# Side-chain swaps in a minibinder against a Bacteroidota acetyltransferase

The target is an acetyltransferase from Bacteroidota, or possibly one domain of it.

Target sequence: MWAKHTIKIGRDFYIGRDSQIESDCIIGDFVIFGNKVAVVGRYDHHYQQVGVPIRHAMEIRDQDYNWKGVESGPTMIGDDVWVGYGSIIMSGVHIGNGAIIAAGSLVVKDVEPYAIYGGVPAKKLKDRFSTLEDQVEHARILSERDGRKIVKKQKEH

Starting binder, 65 residues: LSEDDLELVNVEIVIRKEDLPYAKEMVKYLYGGNPVLSVEILDVEEEDDGYILVTFNALLVRRRR

The site centres on the target strand from Thr6 to Ile9, which pairs with the binder's first strand. Nearby target loops present Trp2, Arg11, Asp12, Glu22 and Arg61. All structures and binding effects described here are computed, not measured. Each mutant is made from, and compared with, the working design, meaning the best design so far.

## Y51L

Binder Tyr51, in the third strand, rests against target Arg11 and Asp12 and hydrogen-bonds to Asp12. From what the model says, swapping it for leucine likely diminishes binding greatly. The mutant cannot be placed reliably on the target, which suggests that the ring, its hydroxyl or both help anchor the binder. Tyr51 stays.

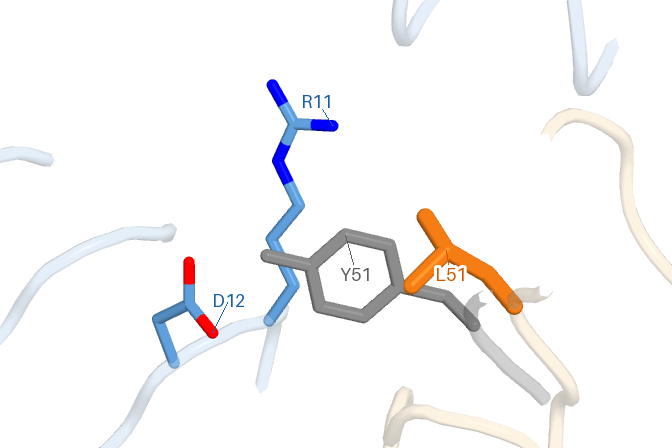
Y51L beside target Arg11 and Asp12, with the old side chain gray, the new one orange and target residues blue. These views use one predicted model apiece and draw its polar contacts as dashes; some don't hold up in repeat predictions, and the text doesn't count them.

## E3L

Binder Glu3, in the opening loop, lies against target Trp2. Predicted binding after a swap to leucine is unchanged, tentatively. Leu3 holds no lasting contact, while binder Val11 gains one with target Ile7. The glutamate seems to contribute little, but it stays.

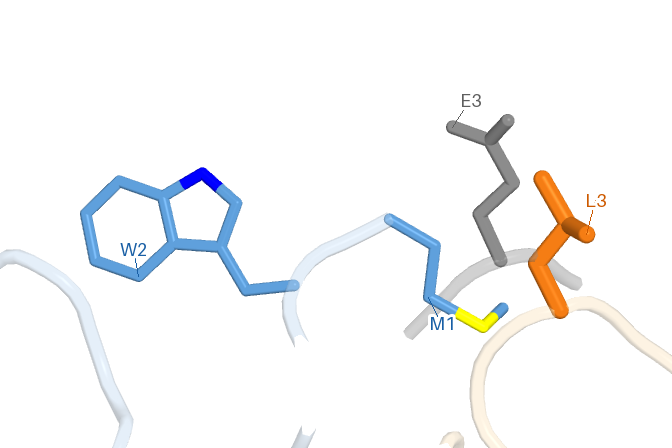
E3L near target Met1 and Trp2.

## V14Y

Binder Val14, in the first strand, shares a backbone hydrogen bond with target Ile9 and touches target Gly10 and Arg11. The tyrosine swap is predicted to be affinity-neutral. Tyr14 keeps these contacts, although binder Tyr51 stops resting on target Asp12. The backbone probably does the main work here. Val14 remains.

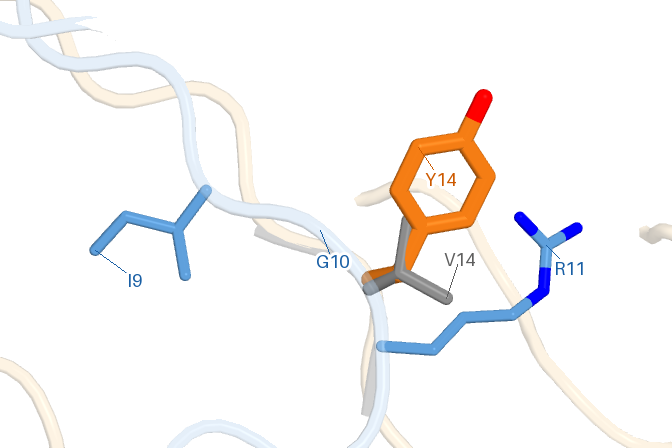
V14Y with target Ile9, Gly10 and Arg11.

## D49W

Binder Asp49, in a loop, touches target Arg148. According to the model, tryptophan here likely diminishes binding. Trp49 still meets that arginine, but binder Glu47 loses its salt bridge to target Arg11. Trading negative charge for bulk may unsettle an acidic turn that faces basic residues. The swap is dropped.

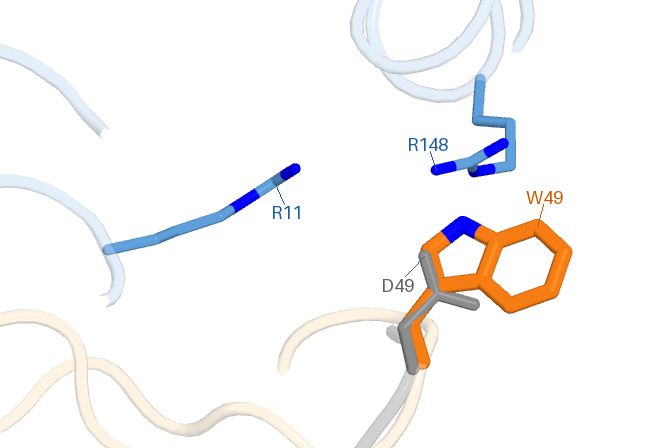
D49W with target Arg11 and Arg148.

## N34H

Binder Asn34, also in a loop, only grazes target Glu22. With histidine in its place, computed binding appears unchanged. His34 hydrogen-bonds to the glutamate, perhaps gaining no more than it costs to displace water. Asn34 stays.

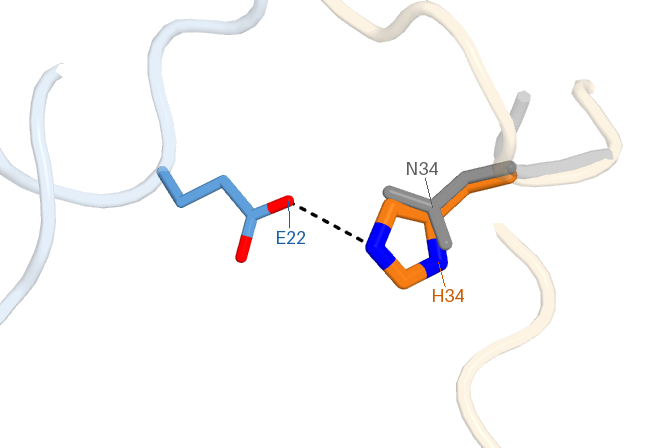
N34H beside target Glu22.

## E12F

Binder Glu12, in the first strand, pairs through its backbone with target Ile7 and Ile9 and lies against target Lys8. The phenylalanine swap is predicted to be strongly affinity-reducing. No dependable pose emerges, so new contacts cannot be read. Plausibly, an acidic side chain suits the neighbouring lysine as a bulky nonpolar ring does not. Glu12 is retained.

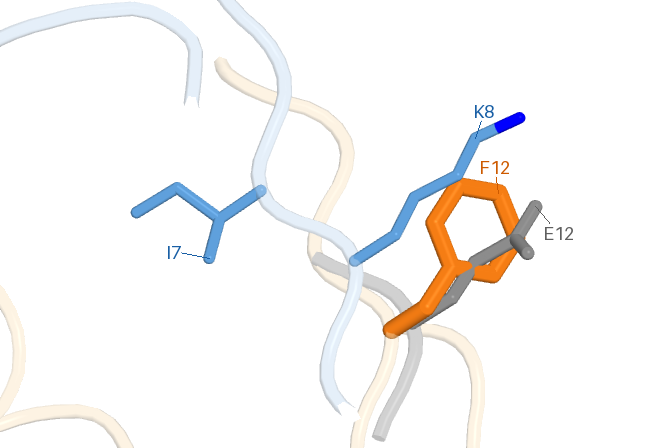
E12F laid onto the earlier design's pose, with target Ile7 and Lys8.

## E7P

Binder Glu7, early in the first strand, touches and hydrogen-bonds to target His5. From what the model says, proline here likely has no effect on binding. Pro7 meets target Arg61, and binder Val11 reaches target Ile7. Binder Tyr31 loses its hydrogen bond to target His5, and binder Arg62 its salt bridge to target Glu22. Gains and losses may cancel. Glu7 stays.

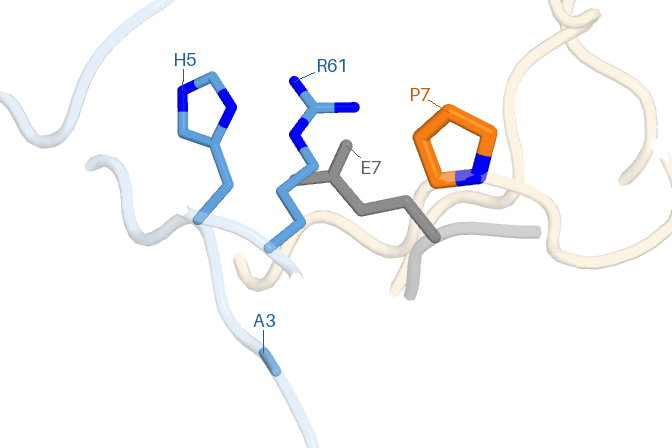
E7P with target Ala3, His5 and Arg61.

## R63S

Binder Arg63, in the C-terminal tail, has no stable target contact. Predicted binding after a swap to serine is improved, tentatively. Ser63 has no partner either, although binder Val11 now touches target Ile7. That contact also appears in the neutral E3L and E7P mutants, so the contacts leave the gain unexplained. R63S enters the working design.

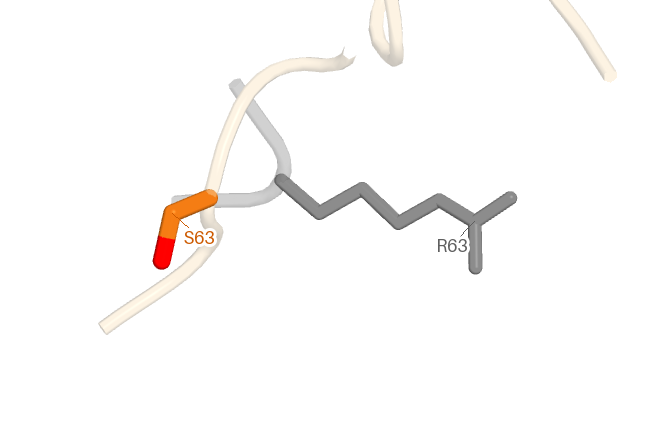
R63S, with no target residue near enough to draw.

## D48W

In the working design, binder Asp48, in the second strand, forms a salt bridge with target Arg11. The tryptophan swap is modelled as a strongly affinity-reducing change. Trp48 lies against target Arg11 and Arg148, but the salt bridge is gone, as is that of binder Glu47. Ring contact apparently cannot replace charge pairing here. Asp48 stays.

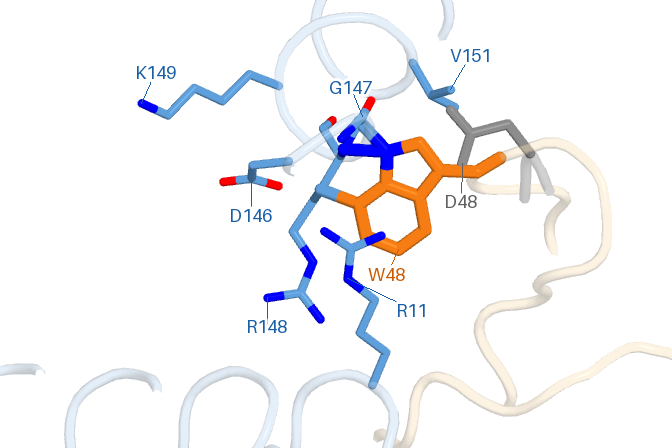
D48W with target Arg11, Asp146, Gly147, Arg148, Lys149 and Val151.

## R65Q

Arg65, the binder's last residue, only brushes target His45 and Arg55. According to the model, glutamine here likely enhances binding. Gln65 settles against target Glu22, while binder Arg64 gains contact with target His45 and a salt bridge to target Glu59. A less positive tail may sit more easily near the target's arginines. R65Q is carried forward.

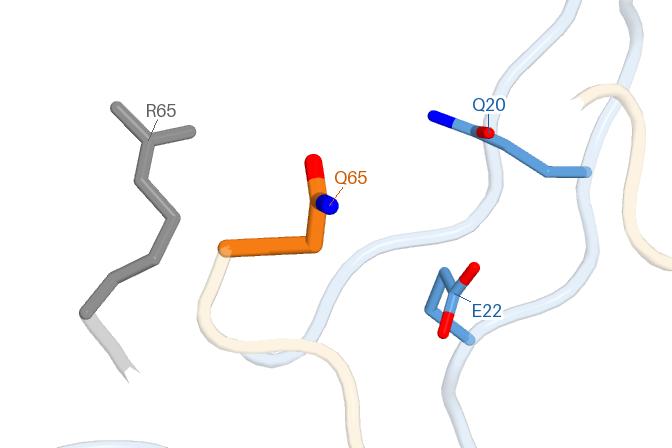
R65Q with target Gln20 and Glu22, the old binder laid onto the new pose.

## L60K

Binder Leu60, in the third strand, makes no persistent target contact. Computed binding after a swap to lysine is tentatively improved. Lys60 forms a salt bridge with target Glu22, the likeliest source of the gain. Nearby, binder Tyr31 comes to rest on target His5 and Glu22, and binder Val9 and Val11 leave target Ile7. Binder Glu7 loses its hydrogen bond to target His5 and approaches target Glu22, a repulsion the lysine may soften. L60K joins the working design.

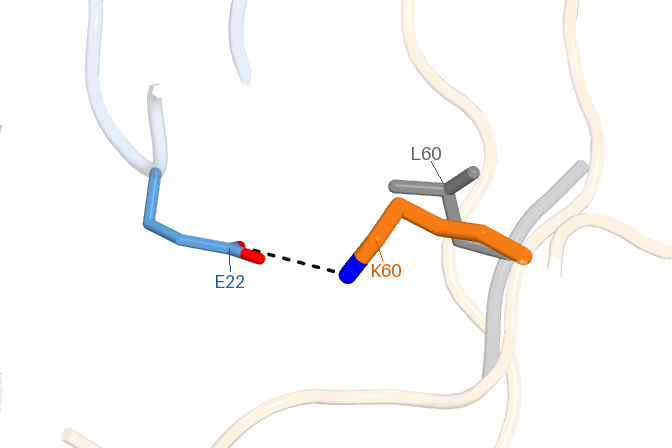
L60K beside target Glu22.

## R16S

Binder Arg16, in the first strand, now has only a glancing contact with target Asp12. The serine swap is predicted to be affinity-neutral. Ser16 makes no lasting contact, which suggests that the arginine adds little. The swap is not kept.

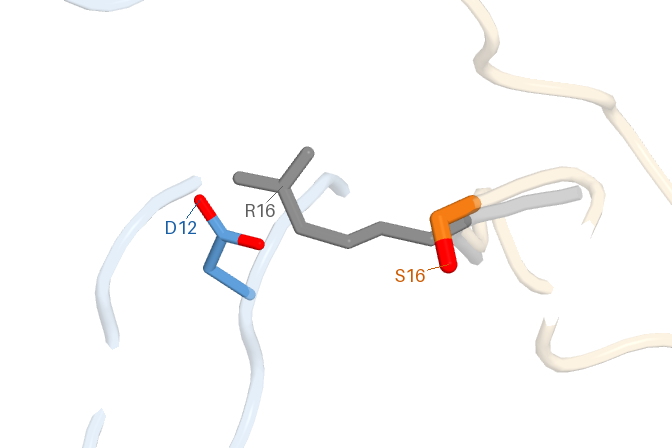
R16S near target Asp12.

## G32Y

Binder Gly32, in the loop after the helix, shares a backbone hydrogen bond with target Ser19. From what the model says, tyrosine here likely diminishes binding. Tyr32 keeps the bond and lies against target Asp18 and Ser19, while binder Tyr31 and Ser63 reach target Ile21 and Glu22, respectively. These added contacts do not explain the loss; the loop may need a backbone shape that glycine adopts more easily. Gly32 stays.

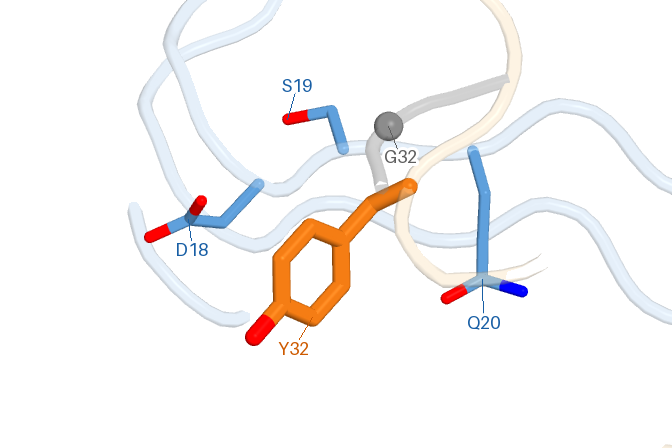
G32Y with target Asp18, Ser19 and Gln20.

## L8Y

Binder Leu8, in the first strand, touches target Met1, Trp2 and Ala3 and pairs with the backbone of target Lys4. Predicted binding after a swap to tyrosine is unchanged, tentatively. Tyr8 keeps only the Met1 contact and the backbone bond, so the other contacts may matter little. Leu8 remains.

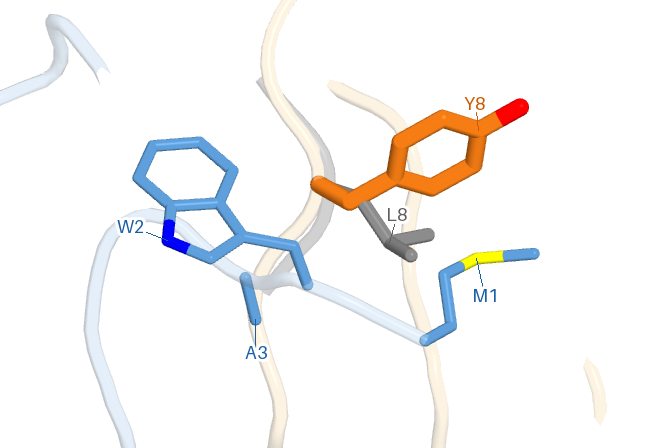
L8Y with target Met1, Trp2 and Ala3.

## V14T

Binder Val14 still pairs with target Ile9 and touches target Gly10 and Arg11. The threonine swap is modelled as an affinity-neutral change. Thr14, similar in shape, preserves these contacts. As with V14Y, the backbone seems to matter more than the side chain. Val14 stays.

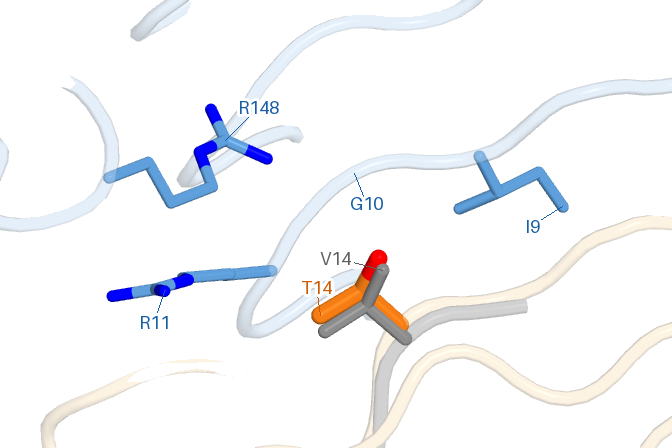
V14T with target Ile9, Gly10, Arg11 and Arg148.

## Y51W

Binder Tyr51 still rests on target Arg11 and Asp12, hydrogen-bonding to the latter. According to the model, tryptophan here likely diminishes binding. Trp51 touches both residues but lacks the hydrogen bond. Binder Glu47 also loses its salt bridge to target Arg11, and binder Asn10 its contact with target Thr6. Given the larger predicted loss with leucine, an aromatic ring probably does part of the job, and tyrosine's size and hydroxyl the rest. Tyr51 is retained.

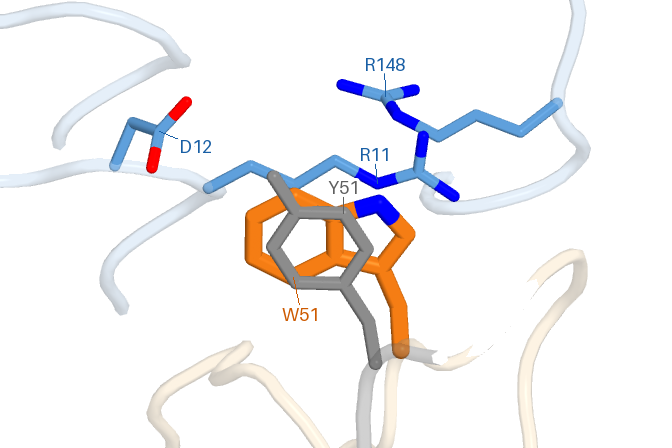
Y51W with target Arg11, Asp12 and Arg148.

## R63S, R65Q and L60K together

The best design of the series carries these three swaps. It is predicted to bind far better than the start, and its interface is modelled with confidence.

Final sequence: LSEDDLELVNVEIVIRKEDLPYAKEMVKYLYGGNPVLSVEILDVEEEDDGYILVTFNALKVRSRQ

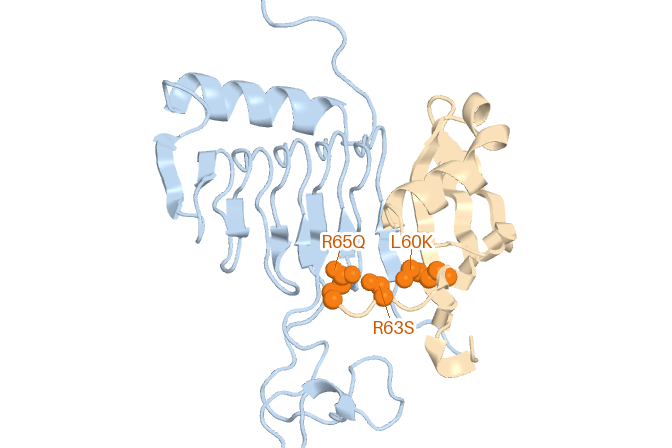
The final complex, with the target pale blue, the binder pale orange and side chains that differ from the start as orange spheres.

## What this target wants from a binder

The predictions favor a binder strand that pairs with target residues from Lys4 to Ile9 through the backbones of binder positions 8, 10, 12 and 14. Positions 8 and 14 tolerate the swaps tried, whereas position 12 strongly prefers glutamate to phenylalanine. Binder Leu30 and Tyr31, which are not varied, supply nonpolar cover for target Ile7, Ile9 and Ile15.

Around target Arg11 and Asp12, the models favor acidic side chains at binder positions 47 to 49 and tyrosine at 51. Near target Glu22, they favor lysine at binder position 60 and a tail with neutral polar residues at 63 and 65, leaving binder Arg62 and Arg64 to pair with target Glu59.

The predictions argue against leucine or tryptophan at binder position 51, and against putting large aromatic rings in place of binder Glu12, Gly32, Asp48 or Asp49, even where the ring adds contact.